Fitting a nanobody to the sulfur carrier subunit of molybdopterin synthase

A binder for this site has to cover exposed hydrophobic side chains while accommodating the charged and polar groups around them. Burying a greasy surface is generally favorable, but burying a charge without a partner is costly. The target is the molybdopterin synthase sulfur carrier subunit from Thermoproteota, and the binder is a nanobody. However plausible they look, the structures and binding effects described here are computed, not measured.

Target sequence: MPRVLVRFFALYQEAAGAREVELEIPEDYTILELARMLEEKFPKLRGQLVEGDRISEEARVLVNGRNIEWLDKEKTRLRDGDIVAFFPPVAGG

Starting nanobody: QVQLVESGGGSVQPGGSLRLSCVVSGYTFGDFYIGWFRQVPGKGLEWVSGILVIEGATYYADSVKGRFTISQDNAKNTVYLQMNSLKPEDTAMYYCAALSFGSRPGGSLDYWGKGTQVTVSS

Backbone model:
Amino acid sequence: MPRVLVRFFALYQEAAGAREVELEIPEDYTILELARMLEEKFPKLRGQLVEGDRISEEARVLVNGRNIEWLDKEKTRLRDGDIVAFFPPVAGG
Amino acid sequence: QVQLVESGGGSVQPGGSLRLSCVVSGYTFGDFYIGWFRQVPGKGLEWVSGILVIEGATYYADSVKGRFTISQDNAKNTVYLQMNSLKPEDTAMYYCAALSFGSRPGGSLDYWGKGTQVTVSS
């Protein structure tokens, strides 16, 4: 199974209680599916990463240093060895 | 090799201001996060503020929101932490860190400065 390194930043780090976690994921998982898995794994993140079928508005998600807005957004597929970073909304957030 | 050098620490009275600098060199990959962290002897490391350098997104811990401002000067490869309305509880060693998200076999992705002391005394 593919393994990814998930890194939490800012207030997401506090909510997760960890700066990072390594996960095994199903092949061809998307960033949206990973975000849903993370909300199940870390209860204090529930409702913060995903809004319906989208990543939460103004949240920032990077795959290997590239914002998913420059990739396939919510449908960005993950591969073995990917590093995925989650940042919460800016300002007032 | 990424290297970070903090400066701008010192002693100040409550209500005063200081500006910390973090000069970053050797960085060559995608977007990265520069974070400020602080540590009081005998306590854990506390996240303070951070910035996504290319996107410009900024983040603040609740304890400093409204008092601290993070900014960057890309021409100088420098990230600043402007610290206003300082309180005795802001006394700590302040570190900057560069957290890269680029994929690099066998390479380190996290780099930390050696810190700069901030002391707020009444």

The target's strands display F9, L62, I83 and F87 alongside the positively charged R7 and R60, and its loops complete the site. Numbering runs sequentially along each chain, without an antibody scheme. Each trial mutates the reference, meaning the best nanobody so far.

1. I54->V + F101->L. In CDR2, I54 has no lasting target contact, while F101 in CDR3 lies against target F9, L62, G65, A85 and F87. The variant is predicted to bind better and becomes the reference. L101 keeps F9, L62, F87 and a backbone hydrogen bond to G65, and V54 stays out of contact. Leucine may fit more comfortably, though this pair alone cannot assign credit.

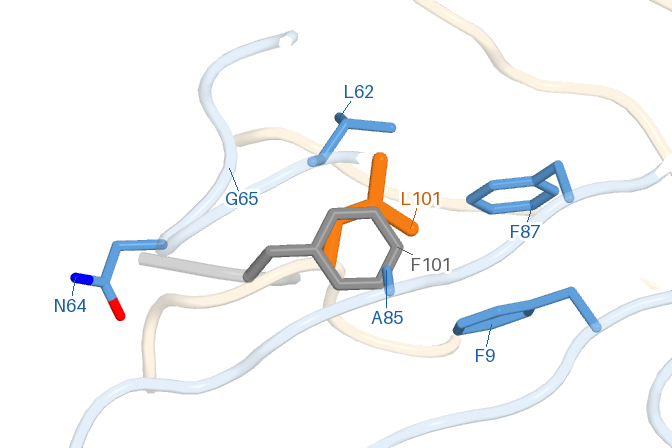
F101->L beside target F9, L62, G65 and F87, with the old side chain gray, the new one orange and target residues blue. These views use one predicted model apiece and draw its polar contacts as dashes; the text follows the consensus of the predictions, so the two can differ.

2. Y59->W + L99->Y. Y59 in CDR2 rests on target A10, F87, P88, P89 and V90, and L99 in CDR3 meets target F9. Predicted affinity falls, so the reference stands. No reliable bound arrangement emerges, but either larger side chain could crowd the interface.

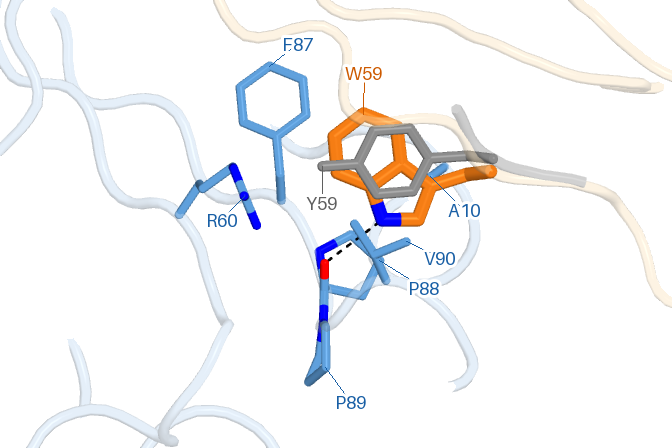
Y59->W among target A10, F87, P88, P89 and V90.

3. Y59->V + L109->D. Y59 has those same partners, while L109 in CDR3 only grazes target L5, R7, E20 and I83. This is expected to be a much weaker binder and is dropped. Its placement is uncertain. Valine may leave a gap, and aspartate may be unwelcome near target E20.

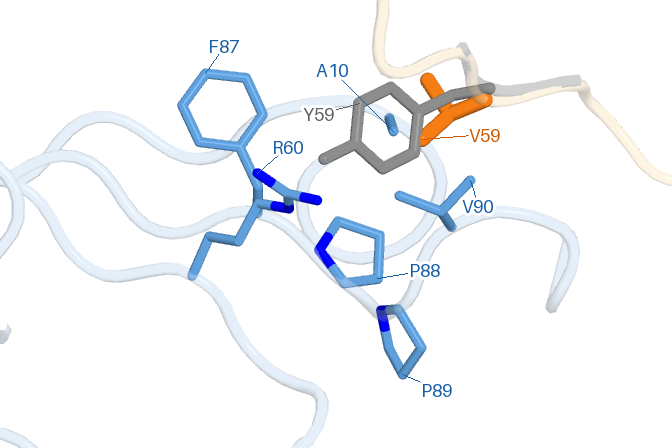
Y59->V overlaid on the reference pose, near target A10, F87, P88 and V90.

4. V54->I. This restores the starting residue at a position with no steady target partner. Predicted affinity is essentially unchanged, and V54 stays. Isoleucine finds no partner either, which points to F101->L as the source of the gain in trial 1.

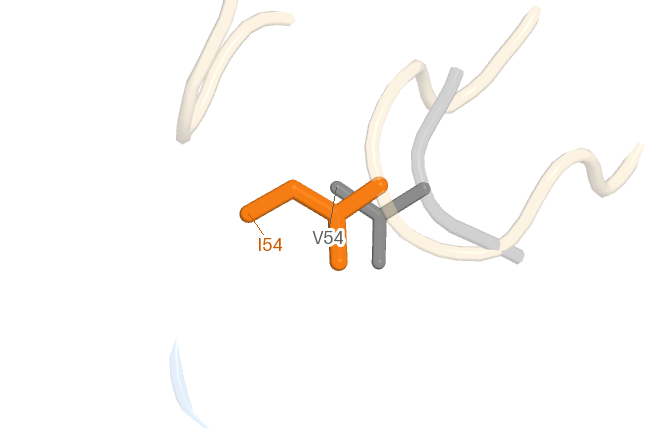
V54->I, with no target residue near enough to draw.

5. Y59->I + D110->Q. Y59 sits against target A10 and the stretch from F87 to V90, and D110 in CDR3 forms salt bridges with target R7 and R19. The variant is predicted to bind far worse and is set aside. It cannot be placed with confidence, and losing either the ring or the charge could be responsible.

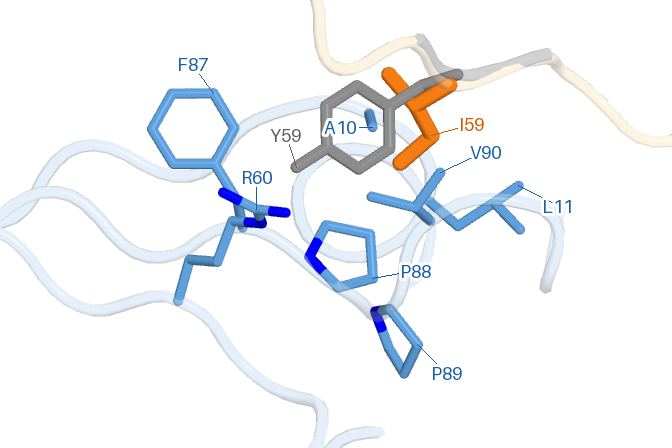
Y59->I overlaid on the reference pose, near target A10, L11, F87 and V90.

6. E55->D + A57->E. In CDR2, E55 pairs with the charge of target R60, and A57 brushes target R60 and V90. Predicted affinity falls sharply, leaving the reference in place. There is no dependable geometry to inspect, but aspartate may be too short for the salt bridge, or glutamate too large for alanine's space.

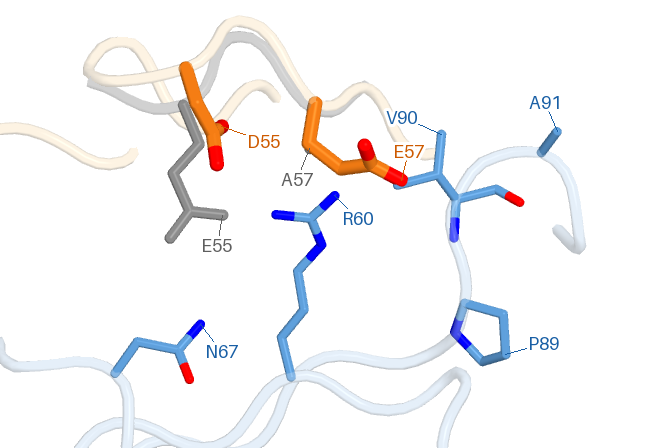
E55->D + A57->E overlaid on the reference pose, near target R60, N67 and V90.

7. L52->F + E55->I. L52 in CDR2 leans on target F87, and E55 makes its salt bridge to R60. The pair is expected to reduce affinity greatly and is discarded. The new contacts are unresolved. Isoleucine cannot pair with a charge, and phenylalanine may add awkward bulk.

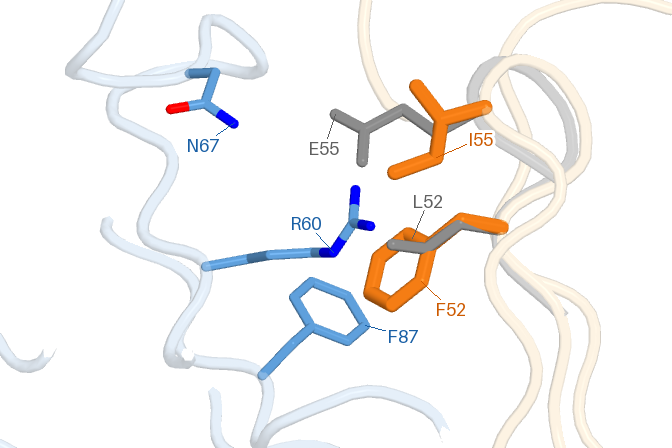
L52->F + E55->I overlaid on the reference pose, near target R60, N67 and F87.

8. Y59->I. Only the tyrosine covering target A10 and F87 to V90 changes. The variant is predicted to bind much worse and is not kept. Although no trustworthy complex results, this mutation is enough for a large loss without the D110->Q of trial 5. A short, branched side chain probably cannot span the surface that the flat ring covers.

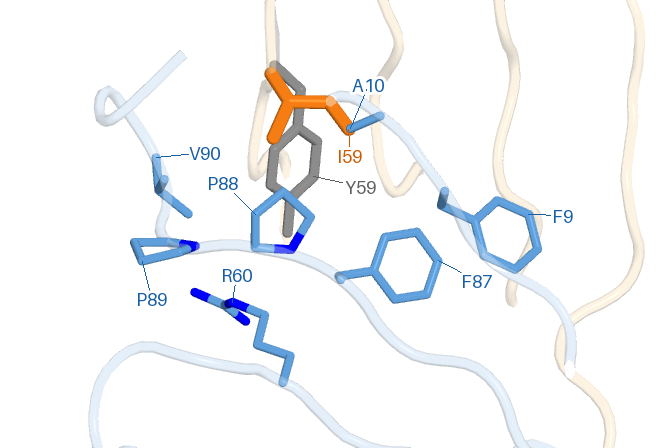
Y59->I overlaid on the reference pose, near target F9, A10, F87, P88 and V90.

9. T58->A + G102->V. T58 in CDR2 skims target V90 and A91, and G102 in CDR3 lightly touches target N64, G65 and I83. The modelled interface improves greatly, and both mutations are carried forward. V102 now rests on N64, while A58 remains marginal. Binder L52 also reaches target L62 and binder E55 hydrogen bonds to target N67, although framework W47 loses target L11. Replacing glycine may add packing and steady the loop, but neither mutation is tested alone.

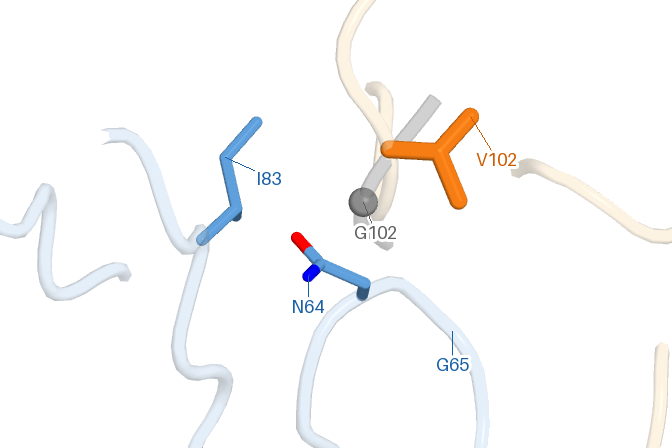
G102->V beside target N64, G65 and I83.

10. L99->V + V102->R. L99 contacts target F9, and V102 contacts target N64. Predicted affinity holds about level, so the reference is retained. Both replacements keep those partners, though a backbone hydrogen bond between binder L109 and target R7 disappears. The two positions seem to tolerate some variation, unless opposing effects cancel.

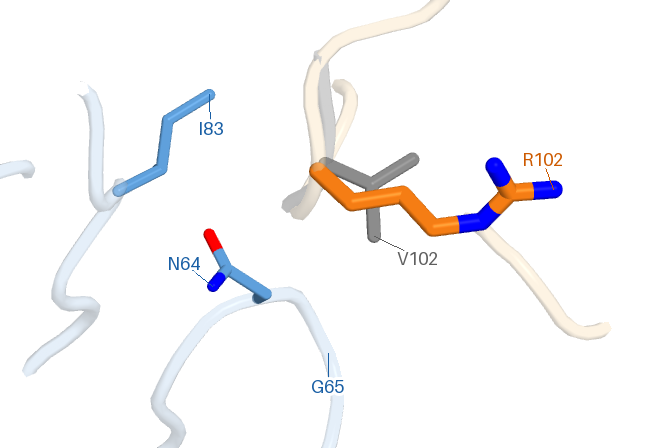
V102->R beside target N64, G65 and I83.

11. S103->R. This CDR3 serine scarcely reaches target G81 and I83. Predicted affinity rises, making this the new reference. R103 lies against both residues and hydrogen bonds to the G81 backbone. Its longer reach probably outweighs the loss of the backbone hydrogen bond between binder L109 and target R7.

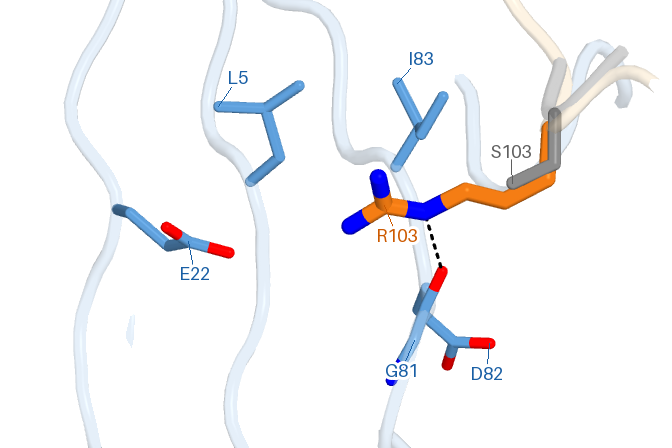
S103->R near target E22, G81, D82 and I83.

12. A58->M + L109->W. A58 is only just in contact with target V90, while L109 sits on target I83. The modelled interface deteriorates severely, and neither mutation is kept. Both replacements retain those partners, and binder E55 gains packing against target R60, so the contacts do not explain the loss.

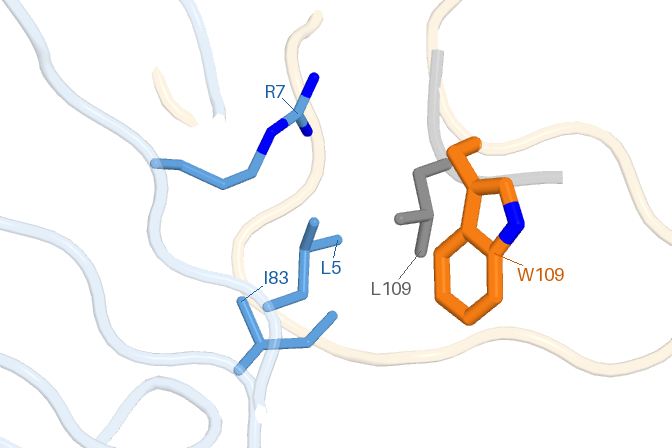
L109->W beside target L5, R7 and I83.

13. D110->S. In the current reference, D110 forms a salt bridge with target R7. The mutation is expected to reduce affinity, so aspartate stays. Serine hydrogen bonds to R7, probably a poor substitute for a charge pair. Binder L109 trades target I83 for L5 and a backbone hydrogen bond to R7, while binder A57 and V102 lose their packing on target R60 and N64, respectively.

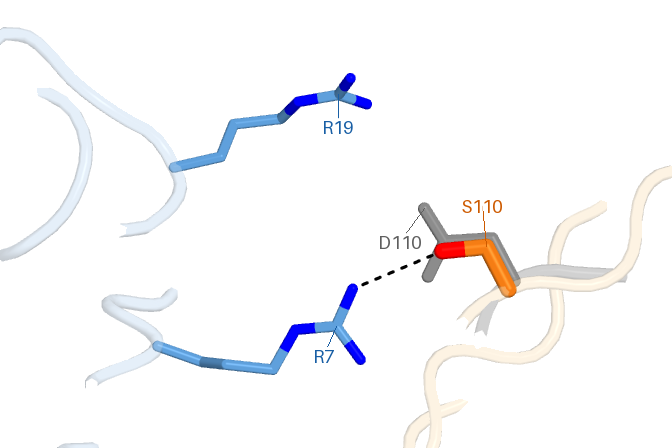
D110->S beside target R7 and R19.

14. Y33->F + L52->F. Y33 in CDR1 touches target F9 and F87, and L52 spans target L62 and F87. The result is expected to be a far weaker binder and is rejected. F33 keeps both partners, but F52 holds only L62. Binder E55 loses its hydrogen bond to target N67, and binder A57 and L99 lose packing. Binder D62 and D110 also approach the like charges of target E14 and E20. The missing hydroxyl or the added ring may shift the whole fit.

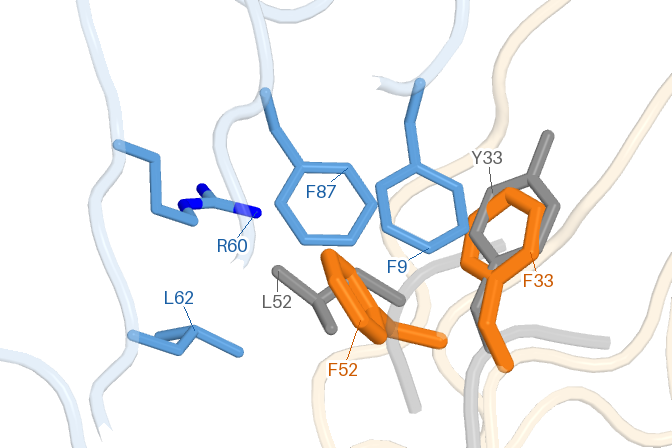
Y33->F + L52->F among target F9, R60, L62 and F87.

15. E55->W + L109->T. E55 has a salt bridge to target R60 and a hydrogen bond to target N67, and L109 covers target I83. Predicted affinity falls steeply, and the reference is unchanged. W55 lies against target R60, L62 and N67 without those polar bonds, T109 has no steady partner, and binder A57 loses R60. The new packing apparently cannot repay these combined losses.

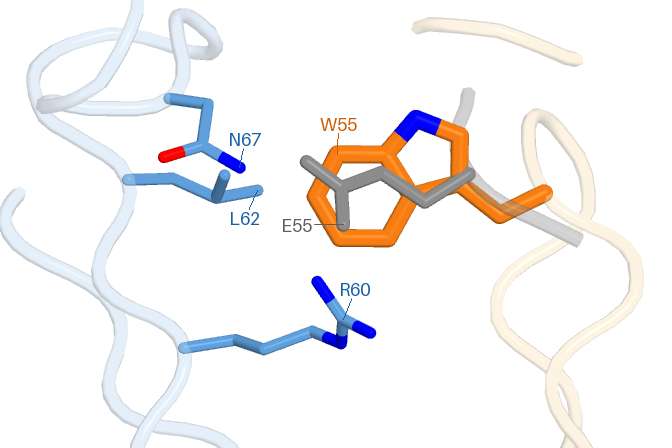
E55->W beside target R60, L62 and N67.

16. Y33->M + V102->Y. Y33 meets target F9 and F87, and V102 meets target N64. This variant is predicted to bind far worse and is left behind. The replacements keep those partners, but binder E55 loses its hydrogen bond to target N67, and binder A57 and L101 come away from target R60 and F87. Either change in shape may disturb the surrounding fit.

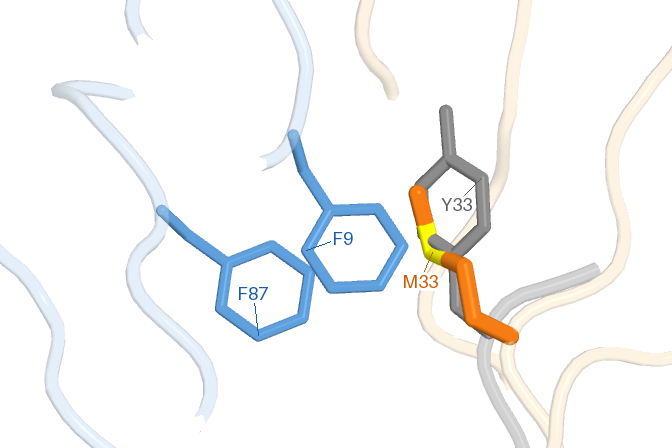
Y33->M beside target F9 and F87.

The best design is the one from trial 11, carrying I54->V + T58->A + F101->L + G102->V + S103->R. It is predicted to bind far better than the start, and its interface is modelled with confidence.

Final nanobody: QVQLVESGGGSVQPGGSLRLSCVVSGYTFGDFYIGWFRQVPGKGLEWVSGILVVEGAAYYADSVKGRFTISQDNAKNTVYLQMNSLKPEDTAMYYCAALSLVRRPGGSLDYWGKGTQVTVSS

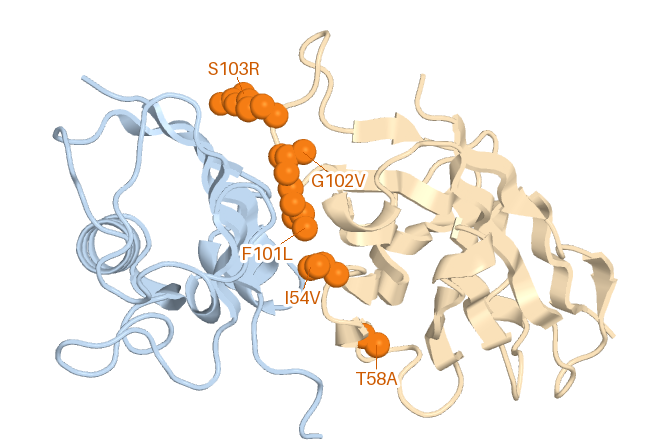
The final complex, with the target pale blue, the binder pale orange and side chains that differ from the start as orange spheres.

The predictions favor a closely fitted hydrophobic center, with binder Y33, L52, L99 and L101 covering target F9, L62 and F87. Leucine is preferred to phenylalanine at position 101. Position 59 favors tyrosine, which lies across target A10, F87, P88 and V90 and hydrogen bonds to the P88 backbone.

Around that center, they favor acidic E55 and D110 opposite target R60 and R7, a long hydrogen bond donor such as R103 reaching target G81, and L109 against target I83. Valine at 102, facing target N64, does well together with alanine at 58, while position 54 accepts valine or isoleucine equally.

The clearest changes to avoid are isoleucine at binder position 59 and neutral serine at 110. Replacing Y33 or E55, or putting larger aromatic side chains at 52, 59, 99, 102 or 109, also accompanies weaker predicted binding, though that evidence comes only from paired mutations.